The target is a DHH family phosphoesterase from Lactobacillales, and the sequence shown may be only one domain of it. The family is named for a conserved Asp-His-His motif.

Target sequence: MTIYSTIIEKIREYDTIIIHRHQRPDPDAVGSQVGLQKLLQKNFPEKTIKVTGFNEPNLAWMAEMDQVSDQDYQGALVIVTDTANTARVDDDRYTQGDFLIKID

The binder is a nanobody, a single antibody domain that usually grips its target with three variable loops, CDR1, CDR2 and CDR3. Residues are numbered straight along each chain, not by an antibody scheme.

Starting binder sequence: QVQLQESGGGLVQAGGSLRLSCKASGIILSYYQVTWYRQAPGKERELVALINSDGKTLTVDSVKGRFTISRDNVQNTVYLEMNNLKPEDTAVYYCNALLVELMEDYWGQGTQVTVSS

Modelled complex:
């Protein structure tokens, strides 16, 4: 079962979705974050789906993060992907959305 | 010392009901996002239901209409009401309490749910 099919009903409730990952990500973490973004964009072209975090120079070949304003969090669904117990979430605004889902 | 204690699991026939409890000590559970996960043998752990500190909930499609998550702040406990149980619901069920502001969490030890046909 994909993460998309697991939480699809909650995703449908929001026009804006912001996806975070942990700080100092490896390629799998960036890949999961951006992969979810692209999947949601394909299935919901009317929604705003953004990825946020520090652009690690050694991973820029994979993707660059979106520009995410503080206003984007108003009424947004926040998804946090693959957070290690000892790593902090990249971009501390993840607490400012309407609903938060952590995905392992 | 923080502790989450799951209870209420057991063996039940298909179509039956169970109520799981996740009782916390050492934290005020209403400040936490509480998630029920389950893991069947040979499968990855999966999210089942969650309740945020503000009371908003999510229940995954596979159990929607059958499972209900709720919180009792007086008892410092979160519940998972499981109705119309099916053999595919057989798993170890874990509760997780996440303090979103710090992304710090605690896990229970798990409680076995076995649904016979």

Every structure and every binding outcome here comes from computer modelling; nothing has been measured at the bench. The starting design has no trustworthy placement on the target: the model offers a pose but not with confidence, so we cannot say which residues touch what. Each mutant below is compared with the working design, meaning the best one so far.

We begin in CDR3 with methionine 103 to phenylalanine, which exchanges a flexible side chain for a flat aromatic ring. The old residue has no contacts we can trust. Under this change, predicted affinity for the target goes down, and the working design stays as it is. The mutant's pose is no more reliable, so the contacts give no reason.

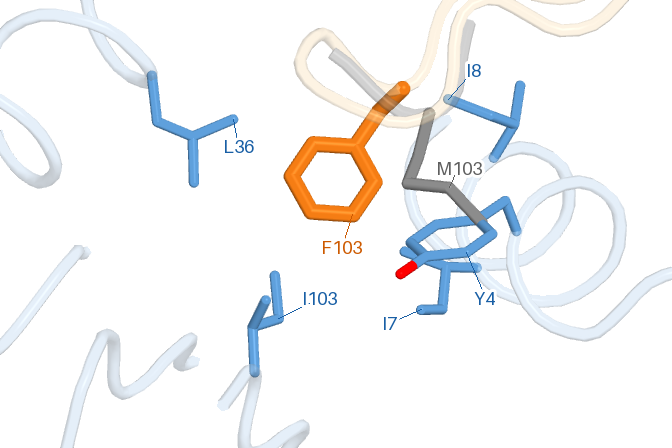
Close-up of methionine 103 to phenylalanine, with the old binder laid onto the new pose; the old side chain is gray, the new one orange, and target residues such as Tyr4, Ile7 and Leu36 are blue. Here and below, any dashes link polar atoms that lie close in one sampled model; the text counts only contacts that most of the models share.

The next mutant keeps that phenylalanine and adds glutamate 101 to aspartate, a shorter side chain with the same negative charge, two positions earlier in CDR3. Neither old residue has a dependable contact. In the double variant, the binder's modelled hold on the target is weaker, and the starting design remains in place. Phenylalanine 103 alone also ranks lower, so nothing here can be pinned on the aspartate.

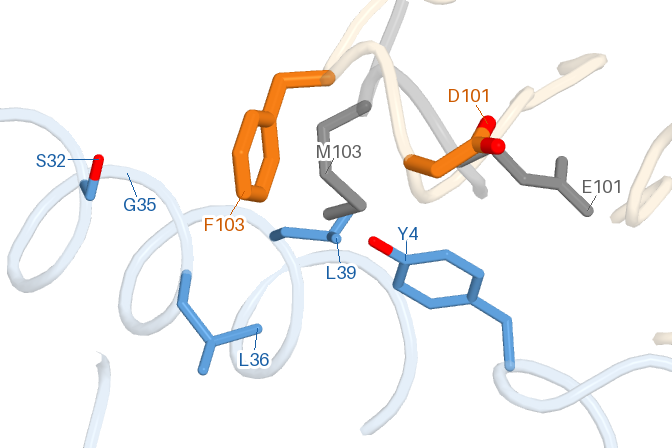
Close-up of methionine 103 to phenylalanine and glutamate 101 to aspartate, with the old binder laid onto the new pose, near target residues Tyr4, Ser32, Gly35, Leu36 and Leu39.

Leucine 98 to valine trims a greasy side chain near the beginning of CDR3. Again, the old residue's surroundings are uncertain. Swapped into the working design, the change is predicted to impair binding, so it is dropped. Valine is smaller and may fill its space less well, but without a reliable pose that is only a guess.

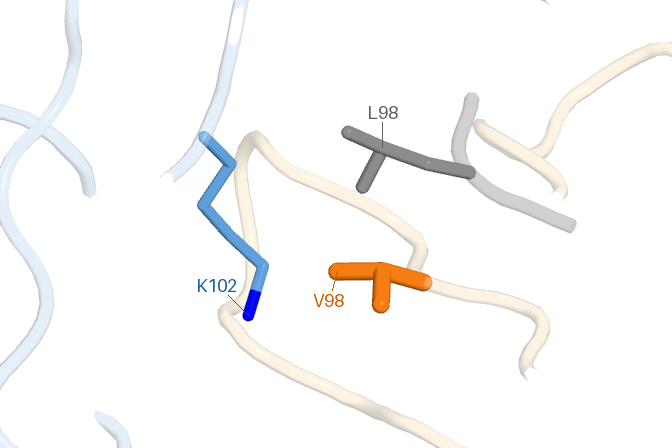
Close-up of leucine 98 to valine, with target residue Lys102.

Now two loops change together: leucine 58 to valine in CDR2 and leucine 102 to isoleucine in CDR3. Both swaps stay hydrophobic, and neither old residue has a confident contact. Computed affinity after the pair stands below that of the working design, which is kept. The pose remains unclear, and the two effects cannot be separated.

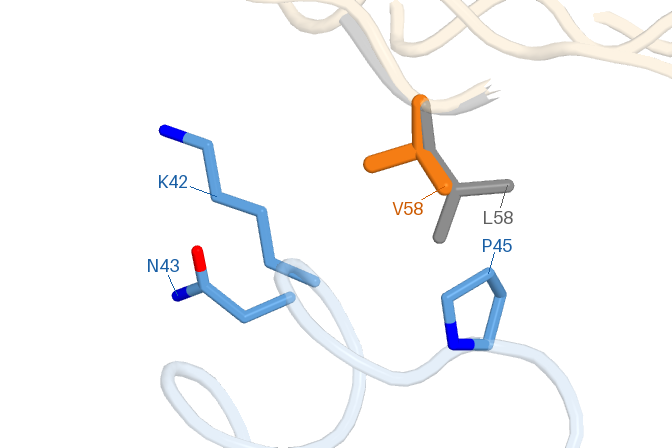
Close-up of leucine 58 to valine, with the old binder laid onto the new pose, near target residues Lys42, Asn43 and Pro45.

Leucine 58 to methionine returns to the same CDR2 position with a longer, unbranched side chain. The old leucine still has no firm contact to describe. Under this single change, predicted affinity goes up, and the mutant becomes the working design. Now there is a pose to read: the binder's Met58 rests against the target's Lys10, Tyr14 and Phe99. Methionine's length and flexibility probably help it follow this mixed surface.

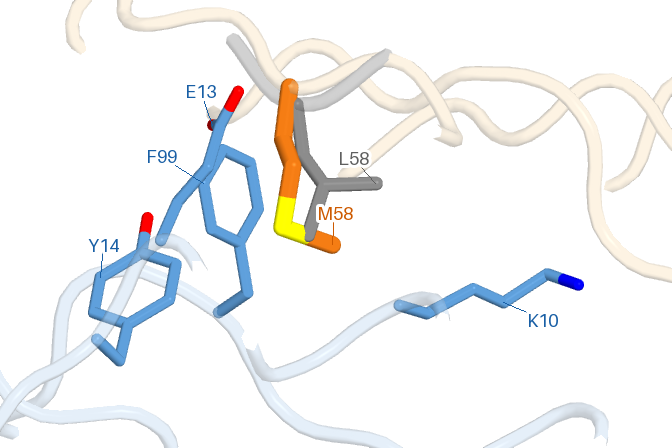
Close-up of leucine 58 to methionine, with the old binder laid onto the new pose, near target residues Lys10, Glu13, Tyr14 and Phe99.

With that pose in hand, CDR3 takes two changes: glutamate 101 to lysine and methionine 103 to tryptophan. Glu101 makes a backbone hydrogen bond to the target's Tyr94 and lies against Thr95. Met103 sits among Val80, Val89, Tyr94, Leu100 and Lys102. In the double variant, the binder's modelled hold is far stronger, and both changes are carried forward. Lys101 keeps the backbone bond, while Trp103 keeps its predecessor's contacts and adds His22. The pose also shifts, bringing Met58 against Ile7 and Ile101 and the binder's Val60 against Thr6, while Gln33 and Asn52 lose contacts with Phe99. The large aromatic side chain plausibly helps, though this pair alone doesn't prove it.

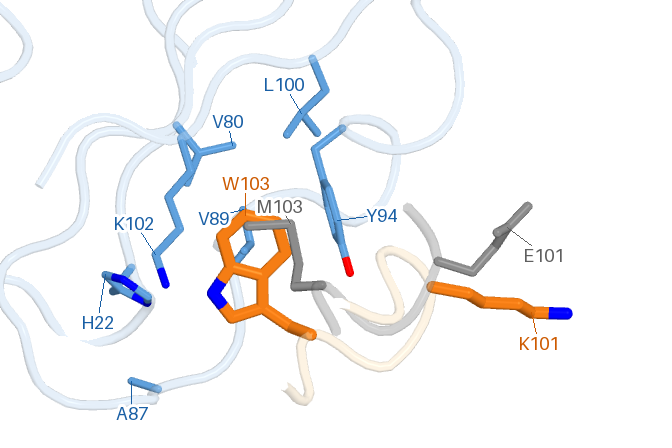
Close-up of methionine 103 to tryptophan and glutamate 101 to lysine, with target residues including His22, Val80, Val89, Tyr94 and Leu100.

The next pair is leucine 50 to phenylalanine in CDR2 and aspartate 105 to arginine in CDR3. Leu50 touches the target's Phe99, and Asp105 forms a salt bridge with Lys102. Swapped into the working design, the pair is predicted to impair binding badly, so neither is kept. The confident pose disappears. Arginine puts a positive charge where a negative one had paired with lysine, a likely liability, but the bulkier phenylalanine may share the blame.

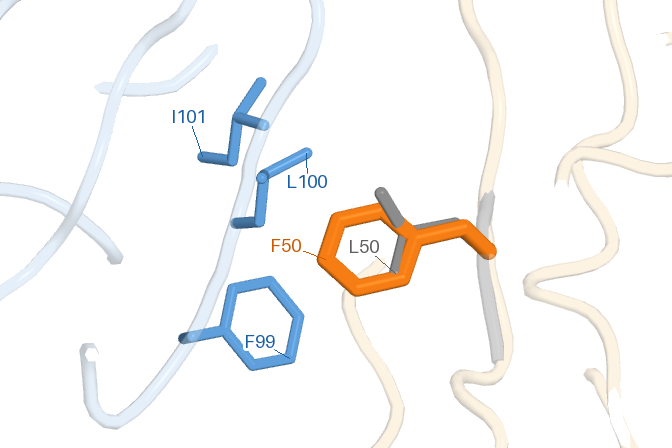
Close-up of leucine 50 to phenylalanine, with the variant laid onto the earlier design's pose, near target residues Phe99, Leu100 and Ile101.

Tryptophan 103 to phenylalanine tests a smaller aromatic in the pocket formed by His22, Val80, Val89, Tyr94, Leu100 and Lys102. Expected affinity stands below that of the working design, and Trp103 stays. Phe103 retains all those neighbors and even reaches Thr83, but the pose shifts: Met58 loses Ile7 and Ile101, and Val60 loses Thr6, while Gln33 and Asn52 regain Phe99. The smaller ring may not support the better overall placement.

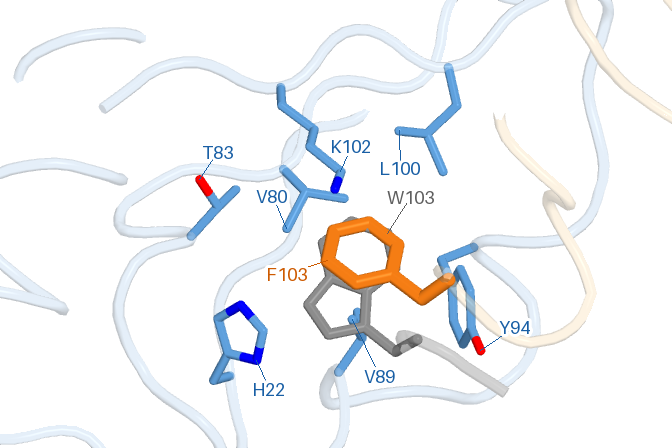
Close-up of tryptophan 103 to phenylalanine, with target residues including His22, Val80, Thr83, Val89 and Tyr94.

Back in CDR2, leucine 50 to isoleucine is joined by threonine 57 to phenylalanine. Leu50 touches Phe99; Thr57 has only slight contact with Lys10 and Phe99. Under these two changes, computed affinity goes up, and both enter the working design. Ile50 now reaches Ile101 as well as Phe99, and residue 57 gains a backbone hydrogen bond to Lys10. Nearby, Asn52 settles against Phe99 and Lys56 against Asp98. Extra hydrophobic contact from Ile50 is a reasonable part of the story, but the pair does not divide the credit.

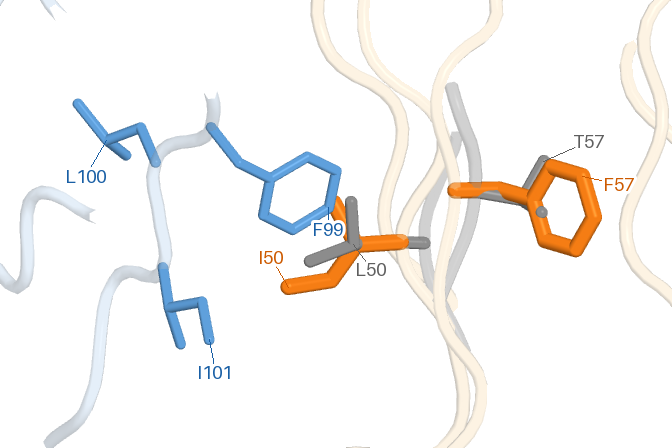
Close-up of leucine 50 to isoleucine and threonine 57 to phenylalanine, with target residues Phe99, Leu100 and Ile101.

Phenylalanine 57 to methionine asks whether the ring itself matters. The old residue's listed contact is its backbone hydrogen bond to Lys10. In this variant, the binder's predicted hold is essentially unchanged, and the working design keeps Phe57. Met57 makes the same backbone bond, which likely explains why the swap costs so little.

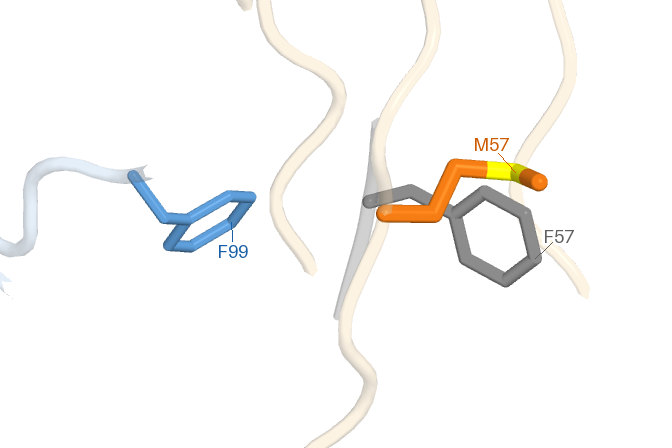
Close-up of phenylalanine 57 to methionine, with target residue Phe99.

In CDR3, lysine 101 to glutamate reverses a charge, and leucine 102 to serine replaces a greasy side chain with a small polar one. Lys101 holds Tyr94 through its backbone, and Leu102 only brushes Tyr94. Swapped into the working design, the pair is not expected to alter binding noticeably, and it is not adopted. Glu101 keeps the backbone bond, and Ser102 gains one to Arg88. The charge at 101 seems to matter little here, perhaps because the backbone does the work.

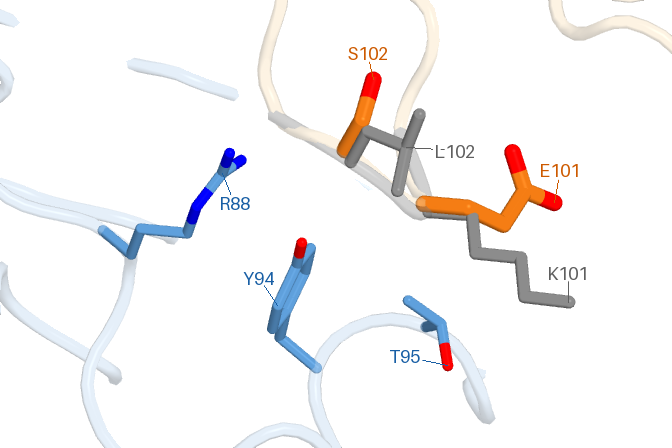
Close-up of lysine 101 to glutamate and leucine 102 to serine, with target residues Arg88, Tyr94 and Thr95.

Two neighbors in CDR2 change next: lysine 56 to serine and phenylalanine 57 to glutamine. Lys56 forms a salt bridge with Asp98 and also lies against Phe99; Phe57 has its backbone bond to Lys10. Modelled affinity stands below that of the working design, which is retained. Ser56 touches only Phe99, and Gln57 loses the backbone bond. Contacts from Asn52 to Phe99 and from Val100 to Thr95 vanish too. Uncharged serine cannot replace the salt bridge, a probable part of the loss.

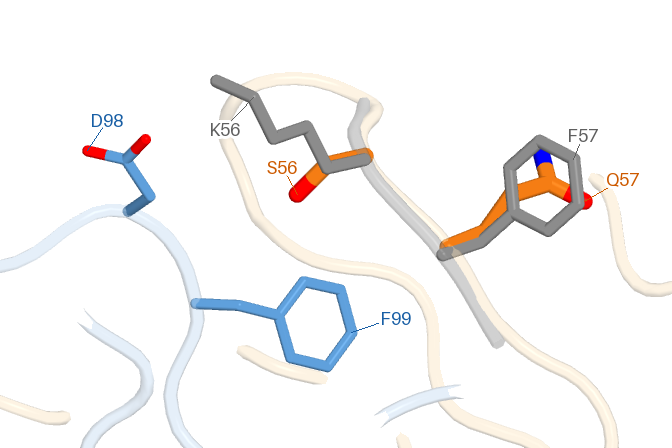
Close-up of lysine 56 to serine and phenylalanine 57 to glutamine, with target residues Asp98 and Phe99.

Leucine 102 to serine now appears by itself. The leucine has only a light contact with Tyr94. Under this change, predicted affinity holds steady, and the working design is left alone. Serine touches Tyr94 just as lightly, so there is little contact to lose.

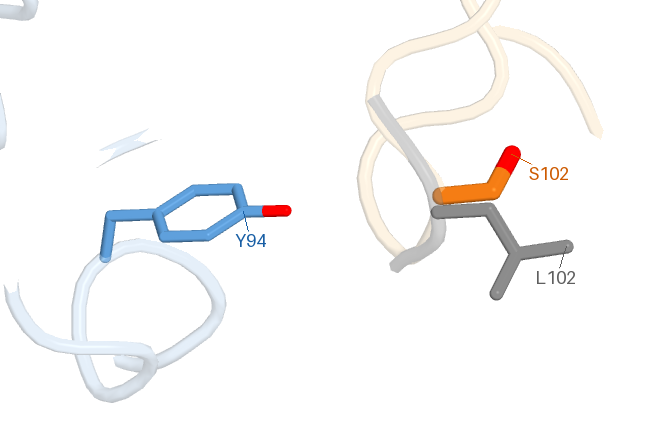
Close-up of leucine 102 to serine, with target residue Tyr94.

Phenylalanine 57 to isoleucine is paired with lysine 101 to methionine. Both old residues hold the target through their backbones, at Lys10 and Tyr94 respectively. In the double variant, the binder's predicted hold is much weaker, and both changes are discarded. No reliable pose survives. The contacts don't explain why: other side chains are tolerated at each position, and these two were not tried separately.

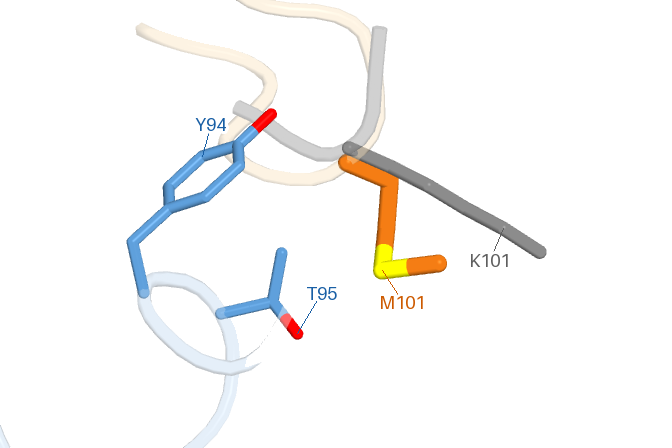
Close-up of lysine 101 to methionine, with target residues Tyr94 and Thr95.

Next come methionine 58 to leucine and tryptophan 103 to methionine. Met58 touches Ile7, Lys10, Phe99 and Ile101; Trp103 now touches Val80, Val89, Tyr94, Leu100 and Lys102. Swapped into the working design, the pair is predicted to impair binding severely, so it goes no further. Leu58 keeps its predecessor's contacts, but Met103 loses Val80 and Leu100. The smaller side chain at 103 probably contributes, though leucine 58 cannot be cleared.

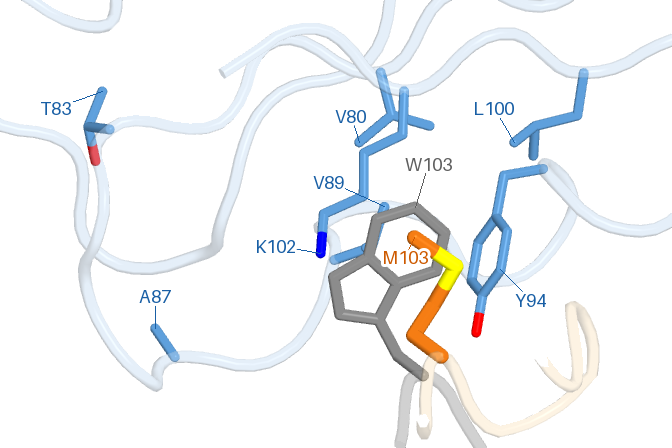
Close-up of tryptophan 103 to methionine, with target residues including Val80, Val89, Tyr94, Leu100 and Lys102.

Three changes now arrive together: asparagine 52 to serine in CDR2, with valine 100 to leucine and leucine 102 to serine in CDR3. Asn52 lies against Phe99. Val100 has a backbone hydrogen bond to Tyr94 and touches Tyr94 and Thr95, while Leu102 barely meets Tyr94. Expected affinity after the trio stands above that of the working design, and all three are adopted. Ser52 still touches Phe99. The binder's Leu100 keeps the backbone bond and now meets the target's own Leu100, a hydrophobic match that may help. Serine 102 is neutral alone, but the other two are not separated.

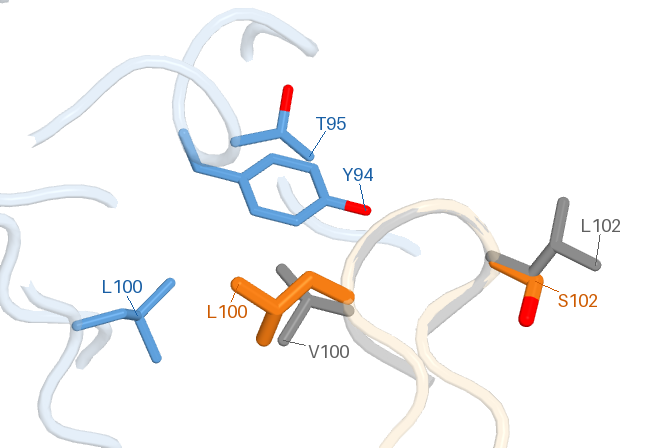
Close-up of valine 100 to leucine and leucine 102 to serine, with target residues Tyr94, Thr95 and Leu100.

This triple mutant is the overall best, predicted to bind far better than the start, and its modelled interface is confident.

Final binder sequence: QVQLQESGGGLVQAGGSLRLSCKASGIILSYYQVTWYRQAPGKERELVAIISSDGKFMTVDSVKGRFTISRDNVQNTVYLEMNNLKPEDTAVYYCNALLLKSWEDYWGQGTQVTVSS

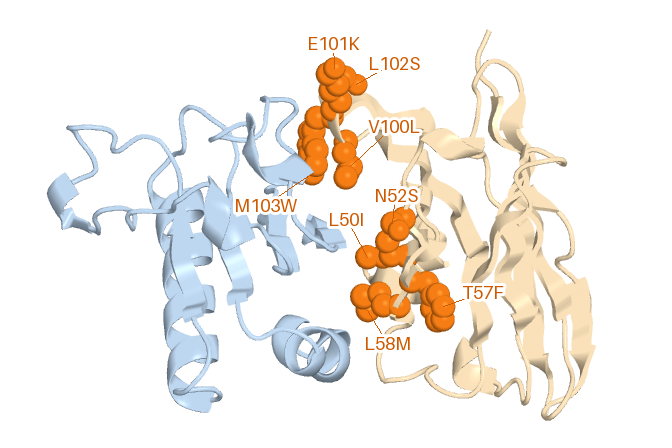
The whole final complex, with the target pale blue, the binder pale orange, and the side chains that differ from the start shown as orange spheres.

The predictions favor a binder that covers the target's strand from Phe99 to Lys102 and the nearby helix around Ile7 and Lys10. Position 103 wants tryptophan: phenylalanine ranks lower, and methionine does too, though in a pair. Position 58 favors methionine over leucine, while valine lost only in company. Isoleucine suits position 50; phenylalanine there fell with a charge reversal at 105, so avoid that pair. Lysine 56 should probably stay to meet Asp98.

Elsewhere the backbone matters more than the side chain. Position 57 accepts phenylalanine or methionine, while glutamine and isoleucine are doubtful because they failed in pairs. Position 101 tolerates lysine or glutamate, and 102 leucine or serine. Serine 52 and leucine 100 are sensible choices, though their separate worth is unknown. Around the edges, Gln33 bonds through its side chain to the backbone of the target's Leu100, and Lys64 pairs with Glu9. Asp61 sits near Glu9 with the same charge, a possible weak spot that none of these mutants tests.